# Fitting a nanobody to an archaeal KH domain protein

How do you hold a surface that is greasy in one place and charged in the next? Our target, a KH domain-containing protein from Archaea, offers strands bearing leucine, valine and alanine, next to a helix and loop bearing arginines. A binder has to cover the first and accommodate the second.

The target sequence: MAFFKDKTGVSPINCIGVNGSIIFVVESGSAKKAVGQNGEKVKAISSALKKDIKIVERGKTMEDTIEKFIYPIPFNSSKVVKGTLAILLKNPEDRKKLNGNGRKTLRQLRELVKMYHQNVRSVQLL

The starting nanobody: QVQLQESGGGLVQAGGSLRLSCAASGSIGSDSYMGWYRQAPGKQREFVAISYGEIEFYAGSVKGRFTISRDNAKNTVYLQMNSLEPEDTAVYYCNVVQNDQSYWGQGTQVTVSA

Co-folded model of the target and the binder:
Amino acid sequence: MAFFKDKTGVSPINCIGVNGSIIFVVESGSAKKAVGQNGEKVKAISSALKKDIKIVERGKTMEDTIEKFIYPIPFNSSKVVKGTLAILLKNPEDRKKLNGNGRKTLRQLRELVKMYHQNVRSVQLL
Amino acid sequence: QVQLQESGGGLVQAGGSLRLSCAASGSIGSDSYMGWYRQAPGKQREFVAISYGEIEFYAGSVKGRFTISRDNAKNTVYLQMNSLEPEDTAVYYCNVVQNDQSYWGQGTQVTVSA
């Protein structure tokens, strides 16, 4: 999106809308440039678009992207079966950290992983 | 609200087999998942296997030797343990997660002698 490049100097790979937020996907190593010092560039975009803004670096695989998105929460593995992405967390107690805010993080992750598996309709933490 | 009862543990020689069972009391919803964890003396509890619908995960150390299965009509999960090794010695715990609540059994001891 040209607006994002004009404000950050970074060309996004993808732009994903999820209720009340927009995720801009950038190449690995570009996130700091896009965020700006103390998050100033992201704040400017958020004000202009009246949306919460997240910047996510694209991983080489779906699991690389998951790892970055839920950092610092570790997971052991994942599978996609019949439209469900199941993520096996390393520590099951961490489910509460990801299920918060009406499952906003999981909805964002669901849309984000569609870059790799277009048919994902739900995310389940195990 | 959900009570879990493990059974089937015991003493077995290396190379042997055991089948663990975990019966859940109460209402278990369709979005629940059931699994097994274990804890050896002096170690942290570790993941063994989990079942959610058609999805199964296994710890690398047990893959190919252990098989999880579930009988939804009986609200029971099983762990078939084959080719047991002394390193499998631990207390095995059943785990059920439903409505973001985690339930644990009291554990059943599995001891594998050389």
């Amino acid at each position: 999106m040209a607006f994002f490049k004009d404000k950050t100097g970074v060309s996004p790979i993808n732009c994903i809308g999820v209720n009340g937020s927009i995720i801009f996907v950038v190449e690995s190593g570009s996130a700091k440039k896009a965020v700006g010092q103390n998050g100033e560039k992201v704040k400017a975009i958020s004000s202009a678009l009246k949306k919460d803004i997240k910047i996510v670096e694209r991983g080489k695989t779906m699991e690389d992207t998951i790892e970055k998105f839920i950092y610092p929460i570790p997971f052991n593995s994942s599978k996609v079966v019949k439209g469900t992405l199941a993520i096996l967390l390393k520590n099951p107690e961490d489910r509460k950290k990801l299920n918060g805010n009406g499952r906003k993080t999981l909805r964002q992750l669901r849309e984000l992983v569609k870059m790799y598996h277009q048919n994902v309709r739900s995310v389940q933490l195990l | 609200q959900v009570q879990l009862q493990e059974s089937g543990g015991g003493l077995v020689q290396a190379g042997g087999s055991l089948r663990l069972s975990c019966a859940a009391s109460g209402s278990i919803g369709s979005d629940s998942y059931m699994g097994w964890y274990r804890q050896a003396p002096g170690k942290q509890r570790e993941f063994v296997a989990i079942s959610y619908g058609e999805i199964e995960f296994y710890a690398g150390s047990v893959k190919g030797r252990f098989t999880i299965s579930r009988d939804n009509a009986k609200n029971t999960v099983y762990l078939q343990m084959n080719s047991l090794e002394p390193e499998d010695t631990a207390v095995y715990y059943c785990n059920v997660v439903q409505n973001d609540q985690s339930y644990w059994g009291q554990g059943t001891q599995v001891t594998v002698s050389a």

Every structure and binding effect here is computed, not measured. Numbering is sequential along each chain, with no antibody scheme.

At the start, the binder's CDR2 lies across the strands, around target Leu88 and Leu126, while CDR3 faces target Arg95, Asn99 and Arg103. Each round makes substitutions in the current lead, the best design so far. Substituted residues always belong to the binder.

## The arginine side and the strand edge

We begin with Asp100→Gln. Benchmarked against the starting design, this variant ranks lower for predicted binding. The aspartate forms a salt bridge with target Arg103 and a hydrogen bond with target Asn99, whereas glutamine merely rests against that asparagine. The charge probably matters here, and we keep aspartate.

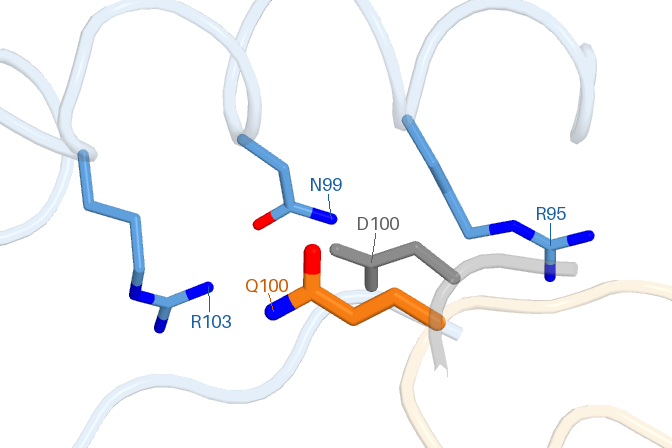
Asp100→Gln near target Arg95, Asn99 and Arg103, with the old side chain gray, the new one orange and target residues blue. Here and below, any dashes link polar atoms that lie close in one sampled model; only those that persist from model to model count as bonds in the text.

With Asn95→Asp in CDR3, the binder is predicted to hold the target less firmly. The asparagine has no lasting contact, and the variant cannot be placed reliably, so we have no structural explanation. The lead stands.

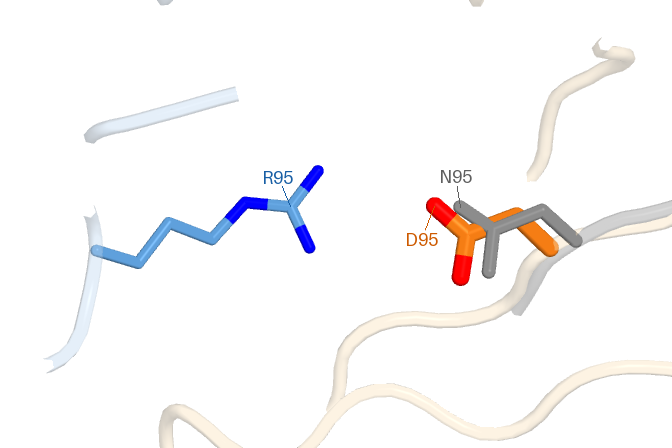
Asn95→Asp beside target Arg95.

With Tyr33→Ser applied in CDR1, predicted binding is enhanced. The tyrosine hydrogen-bonds to target Arg95 and the Leu125 backbone and leans on Leu126; serine only grazes Leu126. Those losses don't explain a gain, though a smaller residue may let its neighbors settle. This becomes the current lead.

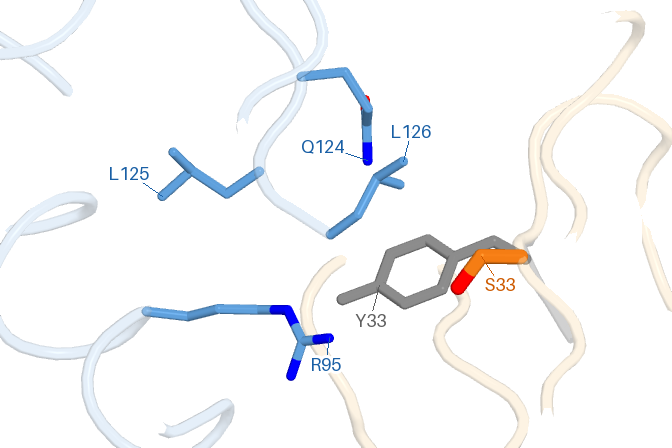
Tyr33→Ser with target Arg95, Gln124, Leu125 and Leu126.

Next come Ser33→Gln, Tyr52→Asp and Asp100→Leu. This form performs far worse than the current lead in the prediction. Gln33 restores tyrosine-like contacts, but Asp52 gives up packing on target Gln124 and Leu126, keeping only the hydrogen bond to Gln124. Leu100 trades the Arg103 salt bridge for contact with target Lys96 and Asn99. The blame could be shared, and none is kept.

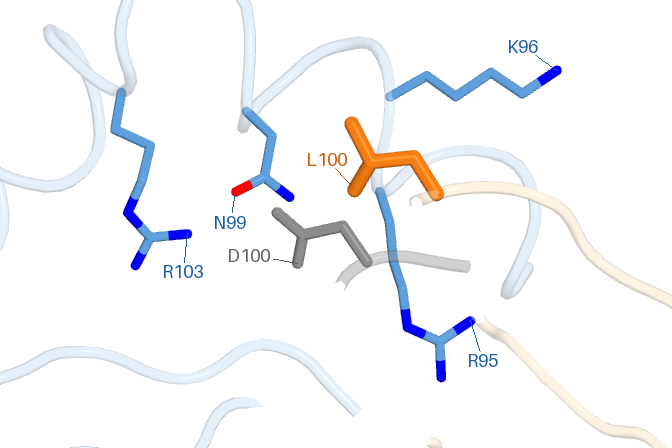
Asp100→Leu among target Arg95, Lys96, Asn99 and Arg103.

Now Asn95→Asp returns, on the Ser33 background. The variant ranks about equally with the current lead for computed binding. This time the aspartate pairs with target Arg95, but CDR2 loses hydrogen bonds to target Gln124 and Lys79, perhaps cancelling the benefit. The lead is unchanged.

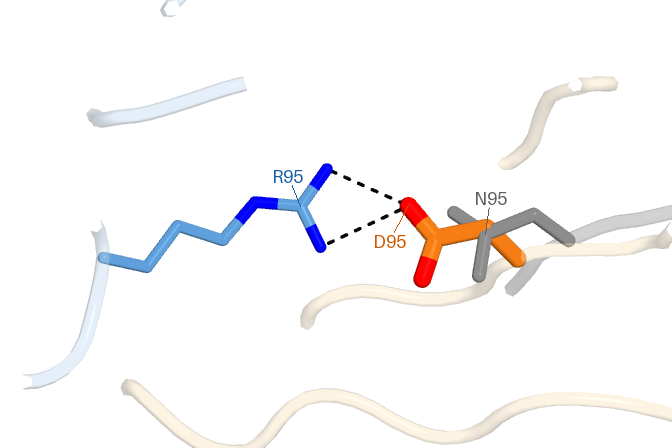
Asn95→Asp and target Arg95.

## CDR2 across the strands

With Ile50→Gln, Tyr52→Gly and Val97→Thr, the binder is expected to hold the target about as firmly. Position 50 moves from target Leu126 to Leu88. Gly52 loses the ring's packing but hydrogen-bonds to target Gln124 through its backbone, and Thr97 adds a backbone hydrogen bond to target Arg95. The Arg103 salt bridge disappears. Gains and losses seem to balance, and we stay with the lead.

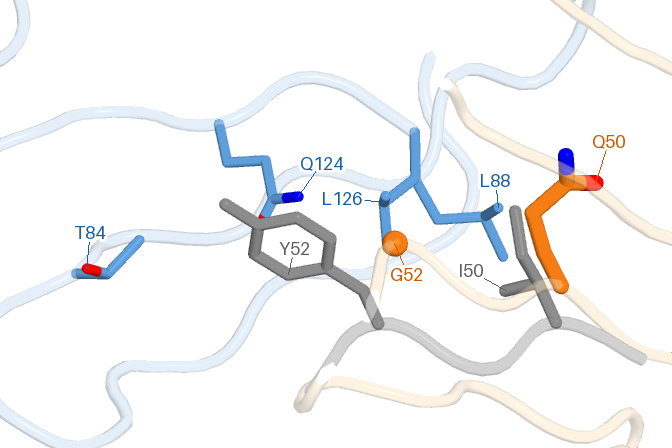
Tyr52→Gly and Ile50→Gln with target Thr84, Leu88, Gln124 and Leu126.

With Phe57→Val, Val97→Asp and Ser102→Glu applied, predicted binding is sharply reduced. Phe57 spans target Ser77 to Lys79, Ala86, Leu88 and Leu126; valine reaches only Leu126. Both new acids pair with target Arg95, and Asp97 also with Arg103, but the binder sits in a different pose. Salt bridges apparently fail to replace broad packing, and we discard the set.

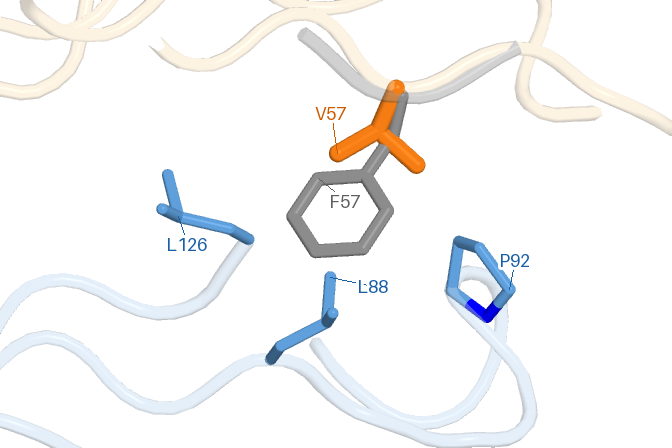
Phe57→Val with target Leu88, Pro92 and Leu126, the old binder laid onto the new pose.

The Gly53→Met form performs on a par with the current lead in the model. Methionine reaches target Lys82 where glycine has no stable contact, while binder Ile50 loses target Leu126. There seems to be room here but little reward, so glycine stays.

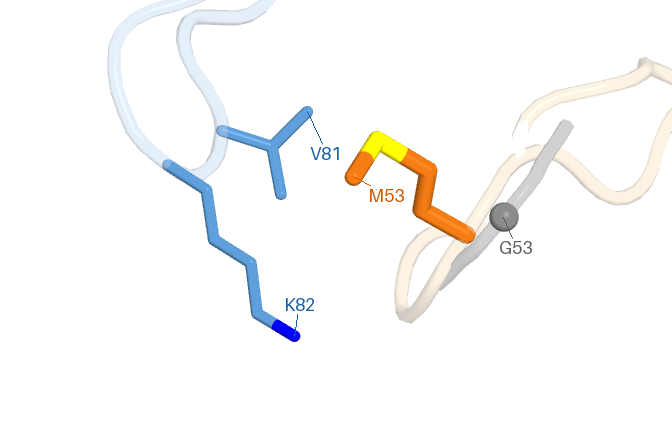
Gly53→Met near target Val81 and Lys82.

Take Tyr52→Phe with Ser102→Gly. Benchmarked against the current lead, the pair ranks about equally for predicted binding. Removing the hydroxyl costs the hydrogen bond to target Gln124, but the ring now also touches Thr84 and Ala86. Position 102 just brushes target Arg95 either way. The hydroxyl looks dispensable, though neither substitution is adopted.

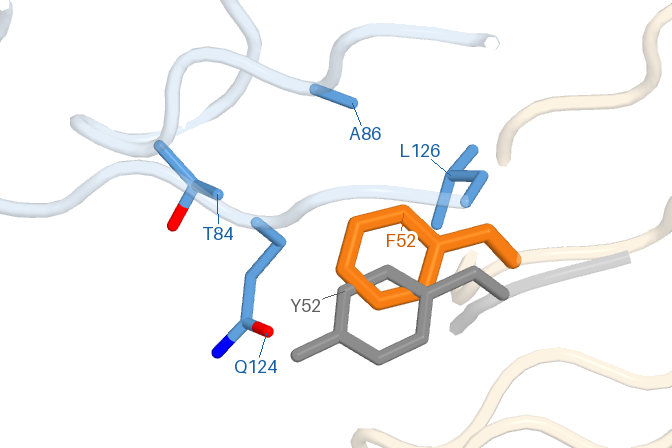
Tyr52→Phe against target Thr84, Ala86, Gln124 and Leu126.

With Tyr52→Phe and Phe57→Leu, the modelled binder holds the target less firmly. Phe52 packs as in the previous round, but Leu57 retains only target Leu88 from the ring's wide footprint. That suggests hydrophobicity alone is not enough at 57. The lead stays.

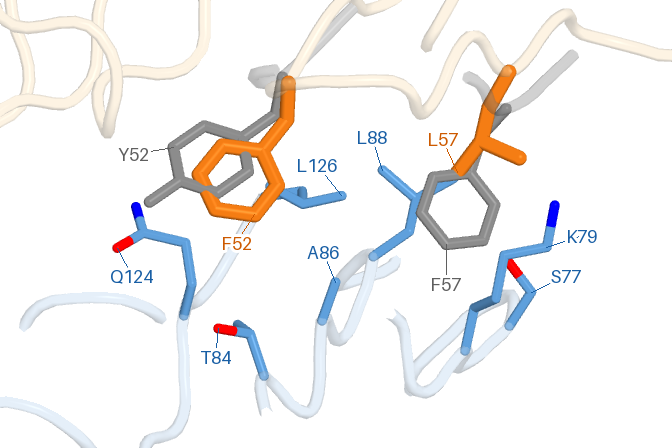
Phe57→Leu and Tyr52→Phe with target Ser77, Lys79, Thr84, Ala86, Leu88, Gln124 and Leu126.

With Tyr52→Phe and Phe57→Trp applied, binding is expected to be enhanced. Tryptophan covers target Ser77 to Lys79, Leu88 and Leu126, leaving Ala86 to Phe52. Binder Tyr37 and Asn95 gain hydrogen bonds to target Arg95. Only position 57 differs from the previous round, so tryptophan is clearly favored over leucine, probably because a broad ring covers these strands better. We carry both substitutions forward.

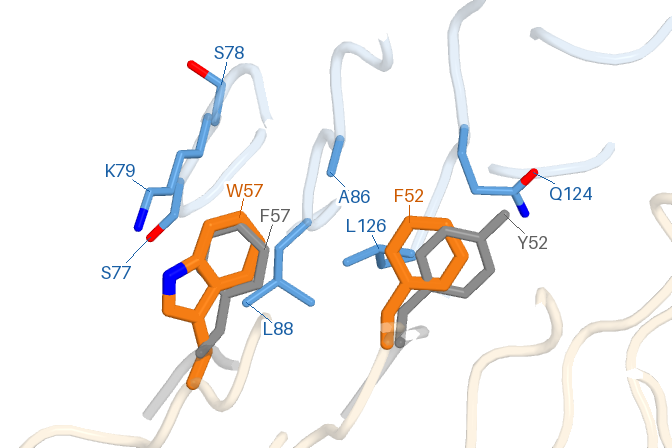
Phe57→Trp and Tyr52→Phe with target Ser77, Ser78, Lys79, Ala86, Leu88, Gln124 and Leu126.

## Between Leu126 and Arg95

The form with Phe52→Asn and Val97→Arg is predicted to perform far worse than the current lead. Asn52 hydrogen-bonds to target Gln124 but leaves Thr84 and Ala86. Arg97 reaches target Pro92 and Leu126, yet brings positive charge to Arg95. The pose shifts, and binder Tyr37 and Asn95 let go of that arginine. Either substitution could be responsible, and both are dropped.

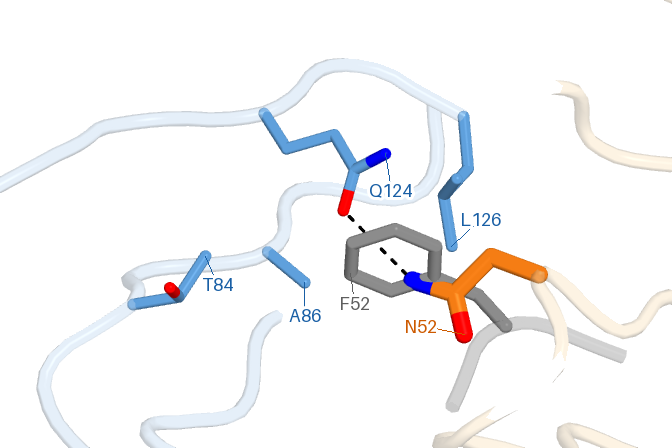
Phe52→Asn with target Thr84, Ala86, Gln124 and Leu126.

Now Ile50→Lys, Phe52→Leu and Asn95→Gly. This variant ranks far below the current lead for predicted binding. It alters residues that cover target Leu126 and hydrogen-bond to Arg95, but no reliable pose emerges, so we cannot say what replaces those contacts. The lead stands.

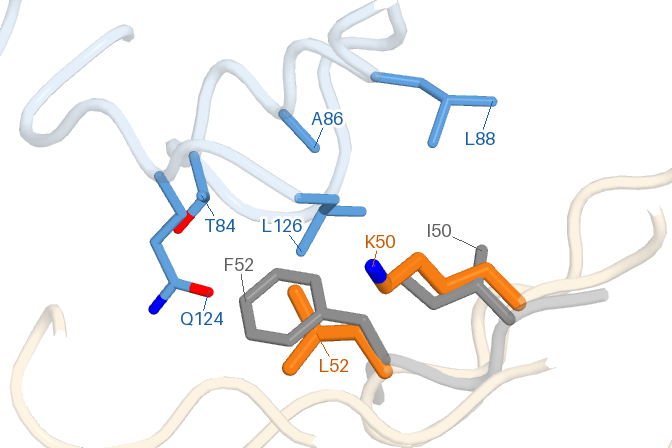
Phe52→Leu and Ile50→Lys with target Thr84, Ala86, Leu88, Gln124 and Leu126.

With Ile50→Arg and Asp100→Glu, the binder is predicted to hold the target less firmly. Glutamate preserves the salt bridge to target Arg103, though not the contact with target Asn99. Arg50 still lies on target Leu126 but puts its charge close to Arg95. Repulsion is a plausible cause, although this round doesn't isolate it. We keep neither.

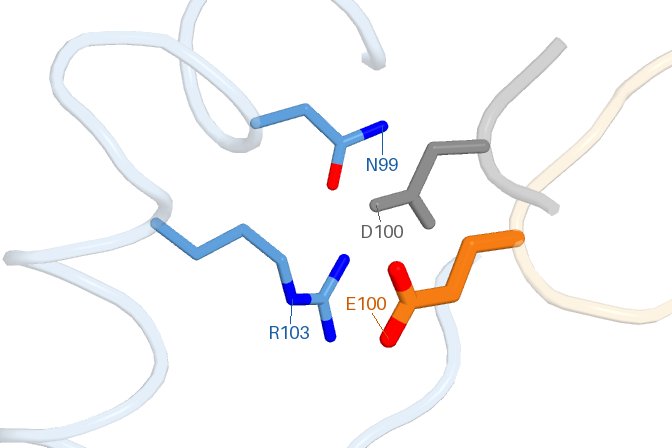
Asp100→Glu with target Asn99 and Arg103.

With Asn95→Asp, Asn99→Gly and Gln101→Lys applied in CDR3, computed binding is enhanced. At 95, a hydrogen bond to target Arg95 becomes a salt bridge. Gly99 makes a backbone hydrogen bond to target Gln124, where the asparagine had no regular partner. Position 101 has no steady contact before or after, and binder Asp100 releases target Arg103. Asp95 alone did not help on earlier backgrounds, so credit goes to the combination, which becomes the current lead.

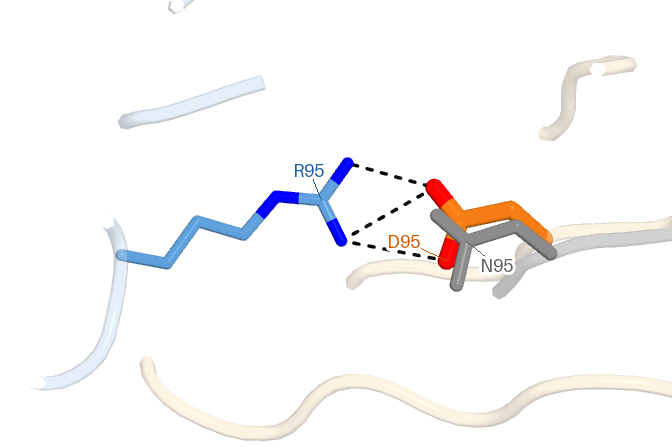
Asn95→Asp facing target Arg95.

The form with Glu54→Pro, Gly99→Asp and Ser102→Ile performs far worse than the current lead in the model. Proline keeps the contact with target Val81, but Asp99 loses the bond to target Gln124, and Ile102 replaces serine's hydrogen bond to target Arg95 with packing. Binder Tyr37 and Asp95 also lose their bonds to Arg95. The Arg103 salt bridge returns, seemingly without compensating, and we keep the lead.

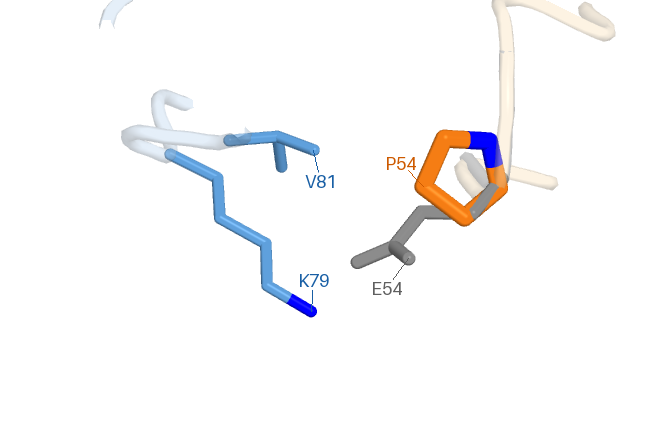
Glu54→Pro near target Lys79 and Val81.

Consider Ile50→Leu, Phe52→Ser and Ser102→Gln. Benchmarked against the current lead, this variant ranks far lower for predicted binding. Leu50 still meets target Leu126, but Ser52 exchanges the ring's packing for a hydrogen bond to Gln124, and Gln102 leaves target Arg95 for Pro92. The pose shifts, so the damage may extend beyond any one position. None is retained.

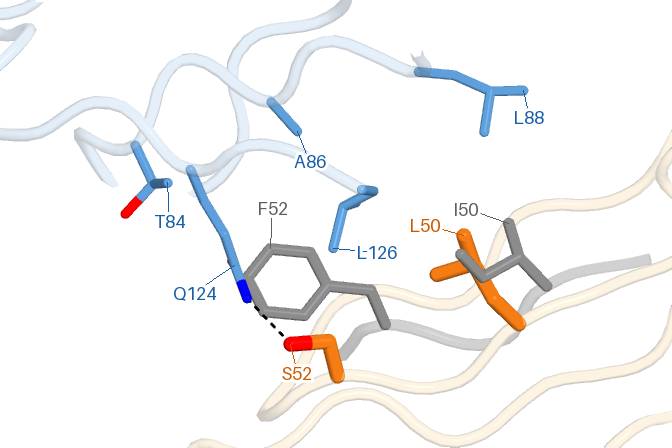
Phe52→Ser and Ile50→Leu with target Thr84, Ala86, Leu88, Gln124 and Leu126.

With Ile50→Tyr, the binder is predicted to hold the target far less firmly. Tyrosine keeps target Leu126, adds Leu88 and hydrogen-bonds to Arg95, while binder Tyr37 loses its own bond to that arginine. The ring may crowd its neighbors, although the contacts alone hardly explain so large a drop. Isoleucine stays.

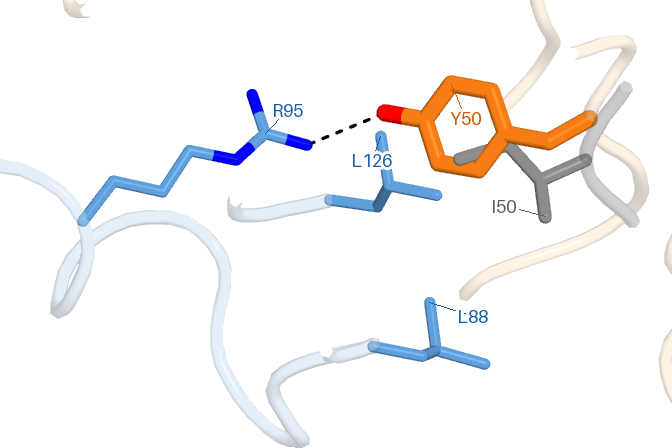
Ile50→Tyr with target Leu88, Arg95 and Leu126.

## The whole interface

The best design carries Tyr33→Ser, Tyr52→Phe, Phe57→Trp, Asn95→Asp, Asn99→Gly and Gln101→Lys. It ranks far above the start for predicted binding, with moderate confidence in the modelled interface.

Its sequence: QVQLQESGGGLVQAGGSLRLSCAASGSIGSDSSMGWYRQAPGKQREFVAISFGEIEWYAGSVKGRFTISRDNAKNTVYLQMNSLEPEDTAVYYCDVVQGDKSYWGQGTQVTVSA

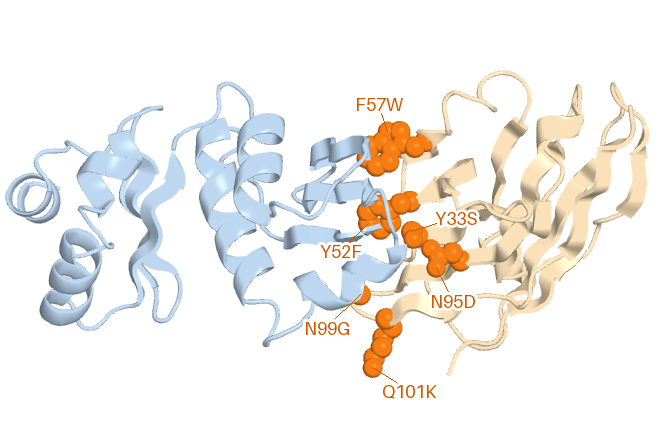
The final complex, target pale blue and binder pale orange, with side chains that differ from the start as orange spheres.

So what does this target want? On the strands, the predictions favor a broad aromatic at binder position 57, best as tryptophan, and phenylalanine at 52. Compact Ile50 joins them on target Leu126, with framework Phe47 on Leu88 and Ile55 on Val81. Serine is preferred to tyrosine at 33.

Around target Arg95, they favor polar partners: binder Tyr37, Ser102 and Asp95, with Val97 packed alongside and Gly99 reaching target Gln124. Aspartate beats glutamine at 100 in the starting design, although the best design does without its salt bridge.

The predictions argue against tyrosine at 50 and, less directly because other substitutions came along, against shrinking 57 or placing positive charge at 50 or 97. Replacing the ring at 52 is risky, with glycine tolerated in just one combination. Above all, they favor new polar contacts that leave the aromatic packing and the bonds to target Arg95 intact.